A minibinder against a Thermus histidine kinase

We start with an 83-residue minibinder that lays its first helix across a helical, largely hydrophobic patch on a histidine kinase from Thermus. All the structures and binding effects here are computed, and none is measured.

Here is the target, which may be one domain of the kinase: MREDIKVKDVMTSPAVVVPLGTTLDQVAALMLERRIGSVLVVDAKGRLVGIVTESDFLKEKGIPFSTFRAPLLLGRFLNGGQLERILQEAKATRVEEIMTAPVHTVAPEAPLRQALKVMLAYDINRVPVVDEEGKPVGVLARFDLLRFLADSA

And here is the starting binder: DNSRYKITVYVNAEVVALMIAIAFEGKVYPATLPDPDNPGETFKYYVIIRDVTKEEKDYIVDFLNNRKFLRKNDKPKIFVELQ

Predicted complex (target, then binder):
């Protein structure tokens, strides 16, 4: 493993974004269609202003979500009627009402080690990757690290 | 069975320690432990992963033992303790 690995070499790209004002039912539909667990929220200029994750939909239920066990557990929040009920409850809710903001970010050219330190220091499982203008280009998540470790030659 | 385990993972590279810690919710610490398999070298970091069940411990240990790291000497040294 080289210390010169860049964030862009490991991240999931392109970033899936929604504008401010997007409703949570629209986000849920996008997450189901794209089979993703988070979306990034952008302003009118395309600049990152927040993130919405699957857990933001479930926060009222208080379901614990241990992501270090994620390869064995990720599918359970996408099954059954749980997401459908959340979708129905979310039709009047806009992303800015429940998104995480402000968000910690990293540059795509940053050393991977730097991004990992951010994730550990702030106890976060997803770090948006933004360009010099603050526009999203990808997401670095715990699952990307597991995939990278599993695929290393 | 409600046994809980502590896993200690020694590695040479900081980026590997950080990835293991994030992947398995561990904590990284500096180390200077001699590497008996590579005389003259030391492990530079260790990761503590706590409170795992037997099944989780088996999975994590198997995952780490079956990975080819990018460099020959990046193979982790793993210790497991019943808590």
């Amino acid at each position: 493993m080289r210390e010169d690995i860049k964030v862009k070499d490991v991240m999931t790209s392109p970033a899936v974004v929604v504008p401010l004002g997007t409703t949570l039912d629209q986000v849920a539909a996008l997450m189901l269609e794209r089979r993703i667990g988070s979306v990034l929220v952008v302003d009118a200029k395309g600049r990152l202003v927040g993130i919405v994750t699957e857990s933001d939909f479930l926060k009222e239920k208080g379901i614990p979500f241990s992501t270090f066990r994620a390869p064995l557990l990720l599918g359970r929040f996408l099954n059954g009627g749980q997401l459908e009920r959340i979708l129905q409850e979310a039709k009047a809710t806009r992303v800015e009402e429940i998104m995480t903001a402000p968000v910690h970010t990293v540059a795509p050219e940053a050393p991977l080690r730097q991004a990992l330190k951010v994730m550990l220091a702030y106890d976060i499982n997803r770090v948006p990757v933004v360009d010099e203008e603050g526009k999203p280009v990808g997401v670095l998540a715990r699952f990307d690290l597991l995939r990278f470790l599993a695929d290393s030659a | 069975d409600n046994s809980r385990y502590k896993i200690t993972v020694y590695v040479n590279a900081e980026v590997v320690a950080l990835m293991i810690a994030i992947a398995f919710e561990g904590k990284v610490y500096p180390a200077t432990l001699p590497d008996p398999d590579n005389p003259g070298e030391t492990f530079k970091y260790y990761v503590i992963i706590r409170d795992v069940t037997k099944e989780e411990k088996d999975y994590i240990v198997d995952f780490l033992n079956n990975r080819k790291f990018l460099r020959k000497n990046d193979k982790p040294k793993i210790f497991v303790e019943l808590q």

The binder's Leu18, Met19 and Ile22 rest among target leucines, including Leu116, Leu120 and Leu145. On either side, binder Glu14 forms salt bridges with target Arg113 and Lys117, and binder Glu25 with target Arg142. Binder Phe63, Arg67 and Lys68 meet the target's C-terminal end. Each trial modifies the best design so far, which we call the template.

If we change binder Ile22 to Asp, binding is predicted to weaken. The isoleucine nestles among target Leu116, Met119, Leu120 and Leu145, while the variant cannot be placed reliably. Burying a charge among those oily side chains is probably costly.

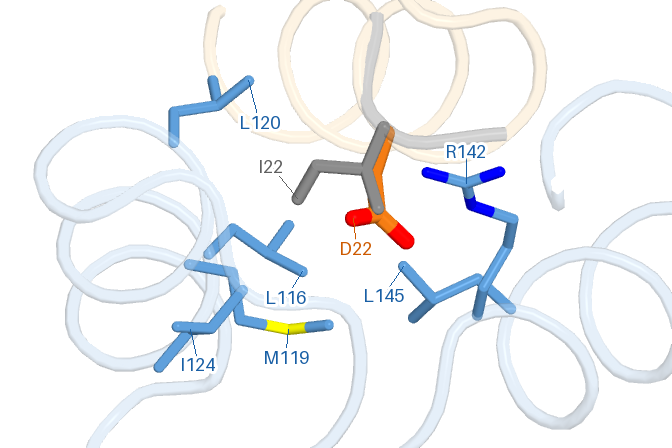
Ile22 (gray) to Asp (orange) is overlaid on the template's pose, with target residues including Leu116, Leu120 and Leu145 in blue. These views use one predicted model apiece and draw its polar contacts as dashes; some don't hold up in repeat predictions, and the text doesn't count them.

The variant with Ala21 to Val and Leu70 to Tyr loses predicted affinity. In the template, Ala21 touches target Leu120, and Leu70 grazes both ends of the target chain. Either larger side chain might crowd the interface, but without a dependable pose we cannot tell which.

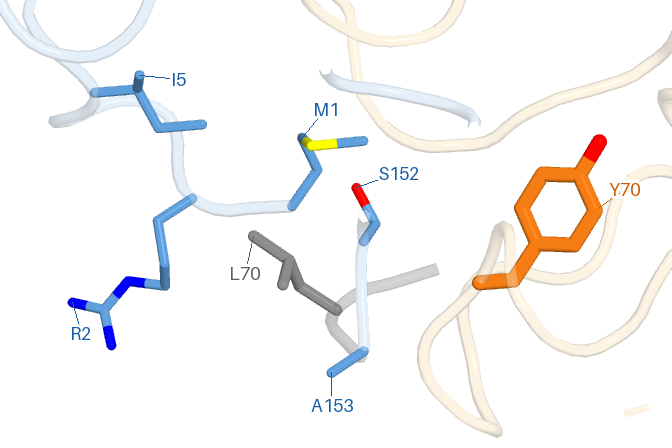
Leu70 to Tyr is overlaid on the template's pose near target Met1, Arg2, Ile5 and Ser152.

Next come Ile22 to Val and Lys68 to Asn, and the computed verdict is strongly stabilizing. Valine keeps the isoleucine's hydrophobic partners, and position 68 still touches target Ala153. Binder Met19 gains target Leu112 and Leu116, while binder Leu18 leaves target Leu120. A smaller residue at 22 may let the helix settle, though neither substitution is tested alone. The pair becomes the new template.

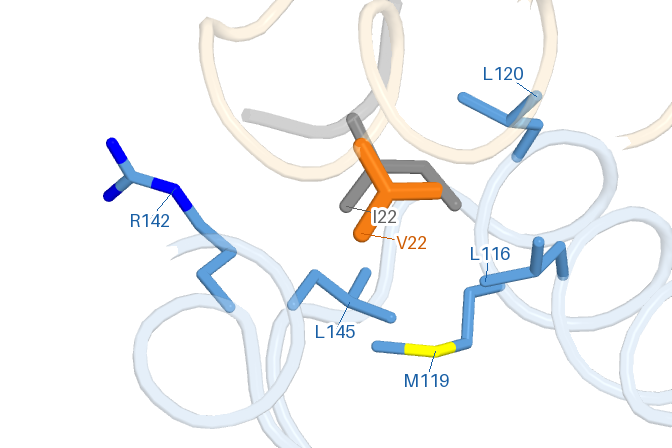
Ile22 to Val is shown among target Leu116, Met119, Leu120, Arg142 and Leu145.

For binding, Arg67 to Lys is predicted to be harmful. The arginine lies against target Ala150, whereas lysine only brushes that residue and Leu149. The charge is unchanged, so poorer packing may be responsible.

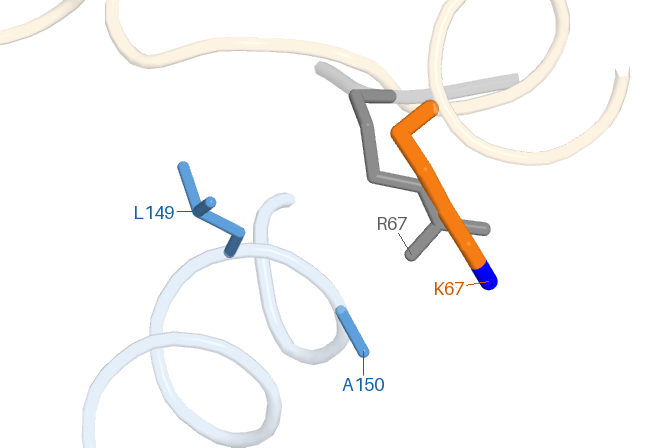
Arg67 to Lys is shown beside target Leu149 and Ala150.

Carrying Asn12 to Lys, the modelled complex appears about as stable as the template. Neither side chain makes lasting contact with the target from this binder loop, and we keep the asparagine.

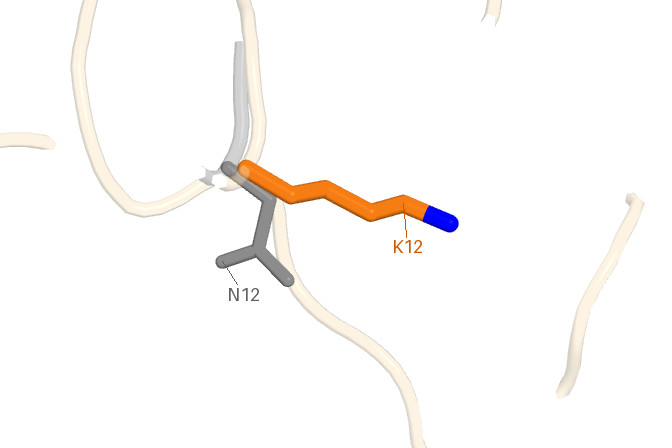
Asn12 to Lys is shown with no target residue near enough to draw.

If we change Phe24 to Val and Arg71 to Trp, the binder is expected to bind far less strongly. Valine loses the ring's contact with target Leu146. Tryptophan removes a positive charge near target Arg2, but only skims that residue and Leu149. Lost packing may outweigh any electrostatic relief, although the effects cannot be separated.

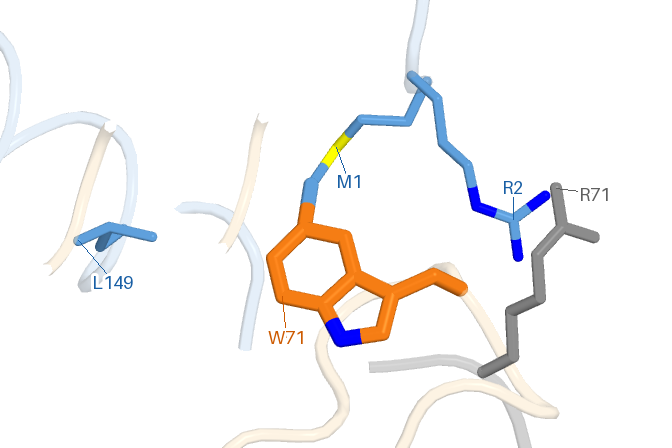
Arg71 to Trp is shown near target Met1, Arg2 and Leu149.

The Phe69 to Ile variant roughly keeps its predicted affinity. Both hydrophobic side chains lean on target Leu149, which seems sufficient here. A backbone hydrogen bond from binder Ala23 to target Arg142 disappears without evident cost. The template stays.

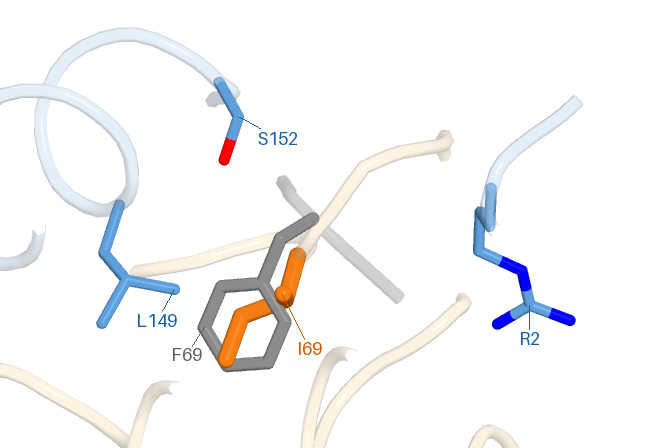
Phe69 to Ile is shown with target Arg2, Leu149 and Ser152.

Now take Arg67 to Ala, which is computed to stabilize binding. This loop residue trades target Ala150 for Leu149. Binder Asn68 gains a backbone-to-backbone hydrogen bond with that leucine, and binder Phe69 reaches target Ile5 and Phe148, although binder Ala23 loses its bond to target Arg142. The small side chain plausibly lets this stretch draw closer. Alanine joins the template.

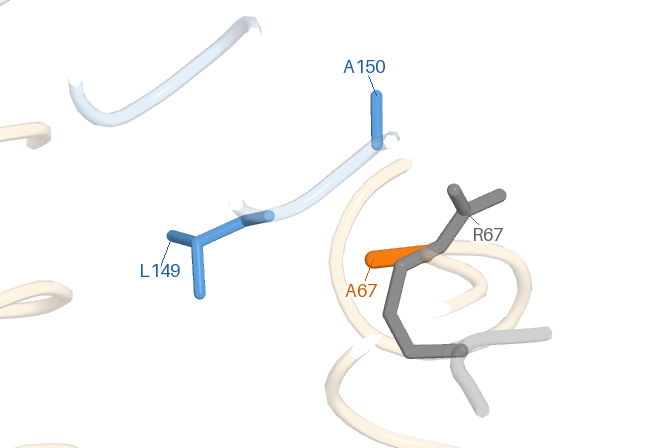
Arg67 to Ala is shown beside target Leu149 and Ala150.

Together, Leu18 to Ile and Phe69 to Leu are predicted to be very harmful to binding. In the template, Leu18 meets target Arg113, Leu116 and Lys117, and Phe69 meets target Ile5, Phe148 and Leu149. The variant has no trustworthy pose. Both replacements remain hydrophobic, which suggests a problem of shape.

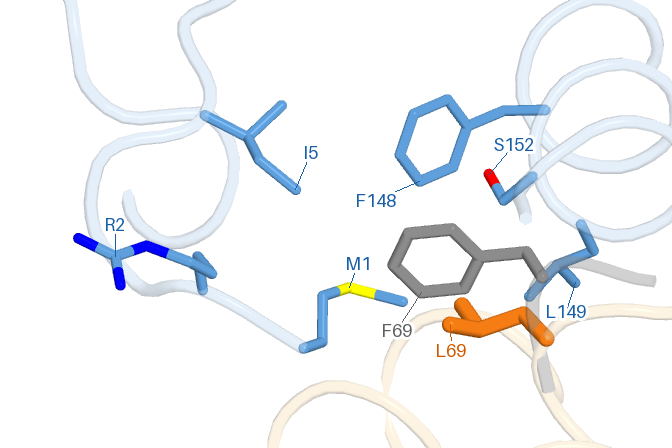
Phe69 to Leu is shown with target residues including Ile5, Phe148 and Leu149.

With Asp51 to Ser and Phe63 to Trp, the modelled complex appears less stable than the template. Position 51, on a binder strand, never steadily engages the target. Tryptophan retains target Leu146, Leu149 and Ala150 as partners, but binder Ala67 comes away from Leu149, perhaps nudged by the larger ring.

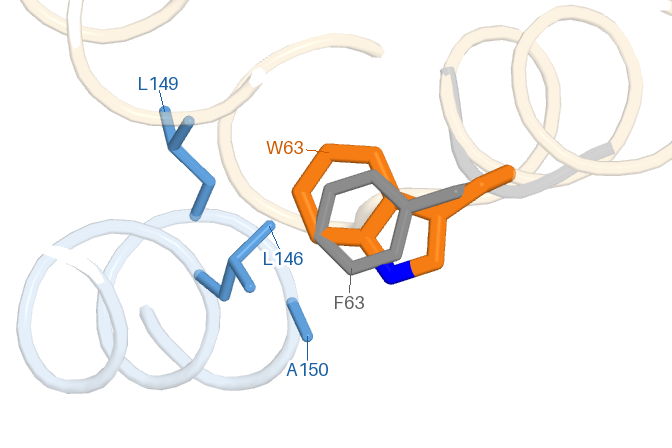
Phe63 to Trp is shown against target Leu146, Leu149 and Ala150.

If we change Ala67 to Leu and Lys72 to Arg, predicted binding is much weaker. Leucine still touches target Leu149, but arginine drops the lysine's contact with target Ala153. Binder Asn68 loses its backbone bond to target Leu149, and binder Phe69 and Val15 lose target Ile5 and Arg113, respectively. Bulk at 67 may undo the close fit, though the arginine could also contribute.

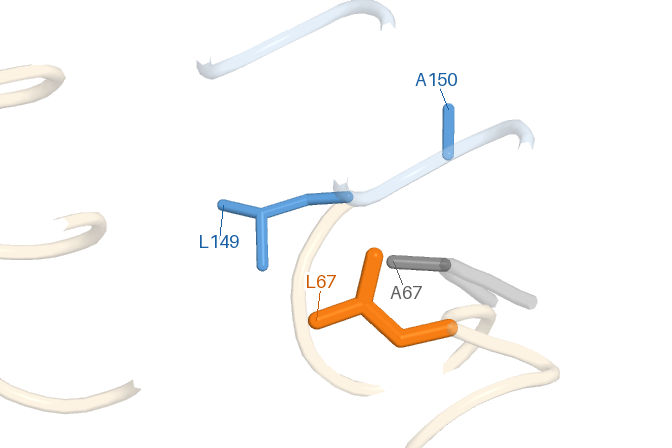
Ala67 to Leu is shown beside target Leu149 and Ala150.

The variant with Val52 to Ala and Asn68 to Lys keeps about the same computed affinity and is not carried forward. Position 52 has no stable target contact either way. Lysine gives up target Ser152 for Ala150 and Asp151 while preserving the backbone bond to Leu149, apparently an even exchange.

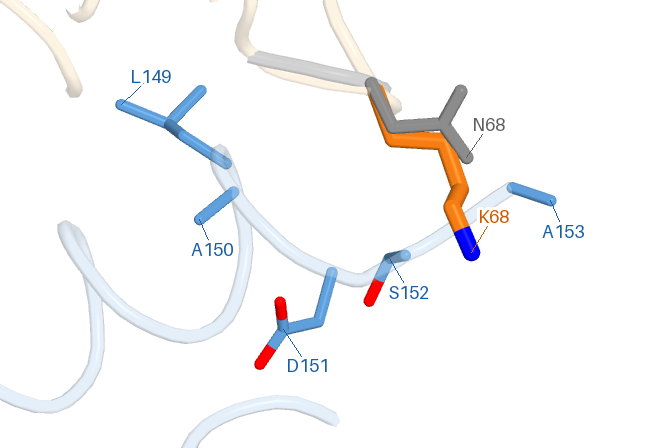
Asn68 to Lys is shown along target Leu149 through Ala153.

For Leu18 to Ile alone, the predicted verdict is strongly destabilizing. The side chain keeps target Leu116 and Lys117 but swaps Arg113 for Leu120. Binder Glu14 gains a salt bridge to target Arg113, while binder Ala67 loses target Leu149. Isoleucine branches nearer the backbone and may seat the helix differently. This substitution could account for the earlier paired loss.

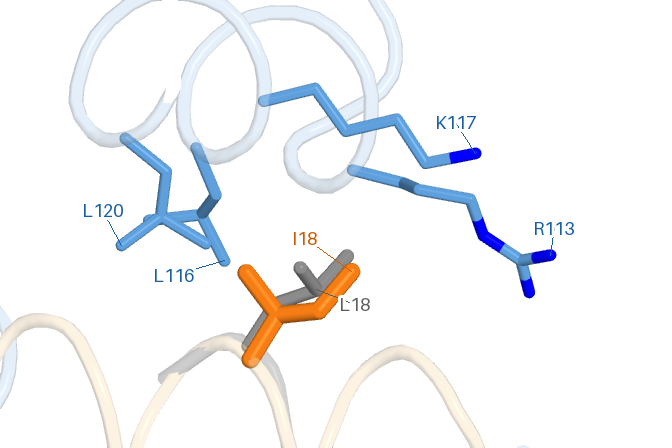
Leu18 to Ile is shown among target Arg113, Leu116, Lys117 and Leu120.

On its own, Val52 to Ala is predicted to be inconsequential for binding, and the template stands. Neither residue holds a target contact. This implies that lysine at 68 is also roughly neutral.

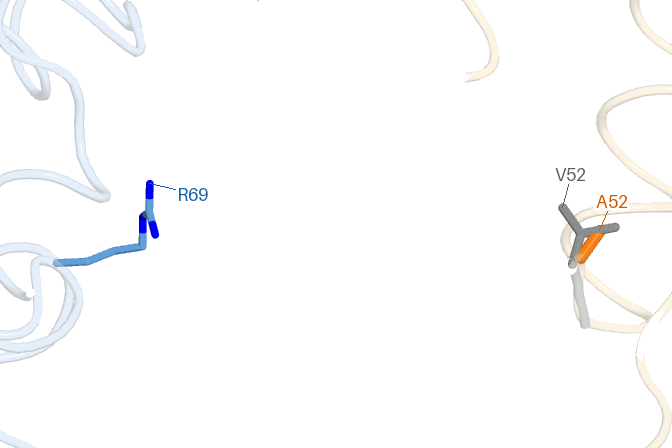
Val52 to Ala is shown with target Arg69.

Carrying Met19 to Trp and Phe63 to Leu, the modelled complex appears far less stable. Tryptophan picks up target Ile5 and Leu145 but loses Leu116, and position 63 loses target Leu146. Binder Asn68 and Phe69 both forfeit their backbone bonds to target Leu149. The new contacts apparently cannot repay the disturbed fit.

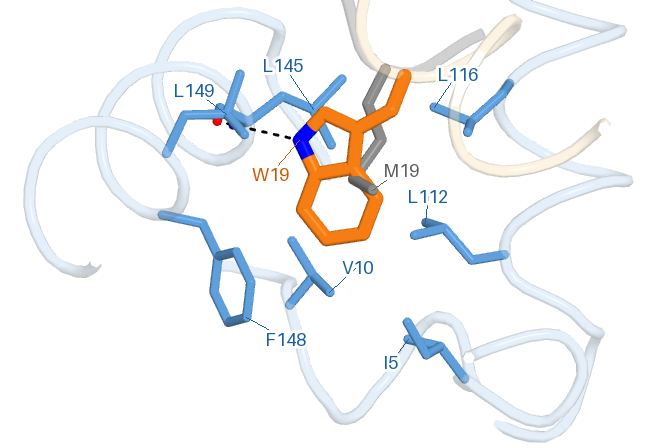
Met19 to Trp is shown among target residues including Leu112, Leu116, Leu145 and Phe148.

If we change only Met19 to Phe, binding is expected to be far weaker. Methionine fits between target Leu112, Leu116, Phe148 and Leu149, while the variant finds no convincing placement. A rigid ring probably cannot follow the space that a flexible chain fills.

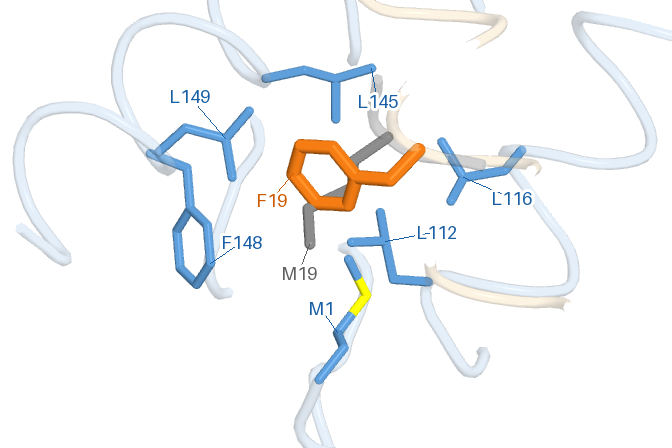
Met19 to Phe is shown with target residues including Leu112, Leu116, Phe148 and Leu149.

The Asn68 to Pro variant roughly retains its predicted affinity. Proline has no backbone amide hydrogen, and the hydrogen bonds to target Leu149 and Ser152 vanish. Resting against target Ala150, Asp151 and Ser152 may compensate. We keep the asparagine.

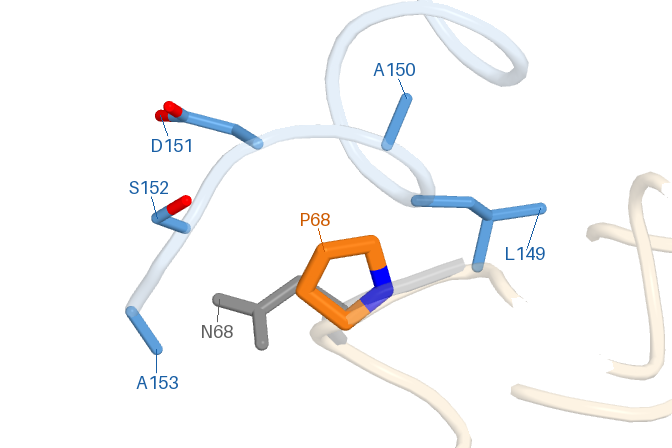
Asn68 to Pro is shown along target Leu149 through Ala153.

For Asn68 to Val, the computed verdict is neutral, leaving the template unchanged. Valine loses target Ser152, but its backbone bonds to target Leu149 and Ala150, and it touches Asp151. Side-chain identity seems to matter little here.

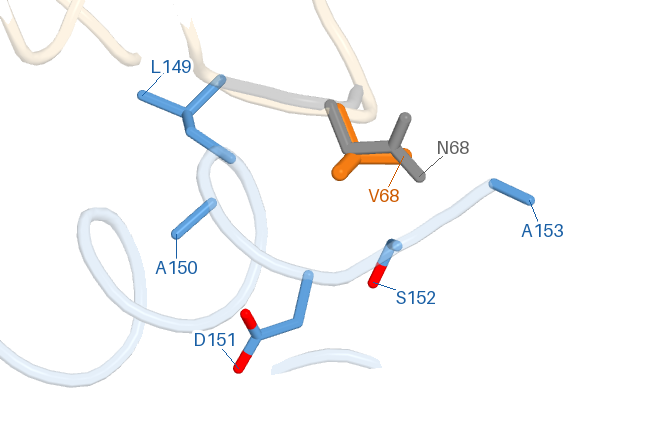
Asn68 to Val is shown beside target Leu149 through Ala153.

The best design in this series therefore carries Ile22 to Val, Arg67 to Ala and Lys68 to Asn. It has a confidently modelled interface and is predicted to bind far better than the start.

Its sequence is: DNSRYKITVYVNAEVVALMIAVAFEGKVYPATLPDPDNPGETFKYYVIIRDVTKEEKDYIVDFLNNANFLRKNDKPKIFVELQ

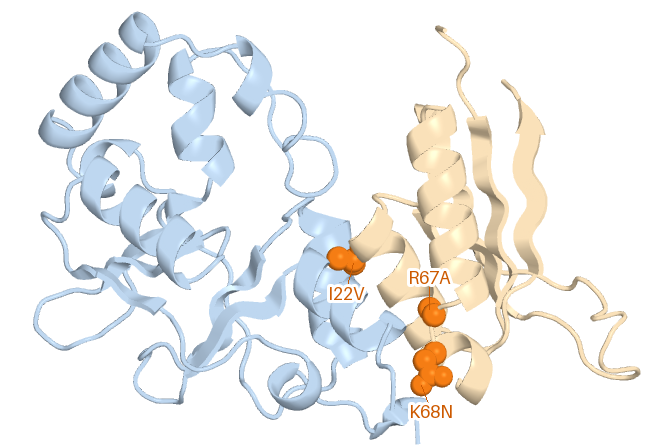
The whole final complex shows the target in pale blue, the binder in pale orange, and side chains that differ from the start as orange spheres.

So what does this target want? The predictions favor closely fitted hydrophobic side chains on the binder's first helix: leucine at 18, flexible methionine at 19 and compact valine at 22. The case for valine is indirect, resting on the later tolerance of its partner position, 68, for lysine, proline and valine. Binder Glu14 and Glu25 flank this core, pairing with target Lys117 and Arg142.

Around target Leu146 and Leu149, the predictions favor a small alanine at binder position 67. They also support keeping phenylalanine at 24 and 63, although those positions change only in paired trials. Binder Phe69 adds hydrophobic contact, with isoleucine doing as well in an earlier template. What they advise against is a negative charge at 22, branching next to the backbone at 18, an aromatic ring at 19 and a long side chain at 67.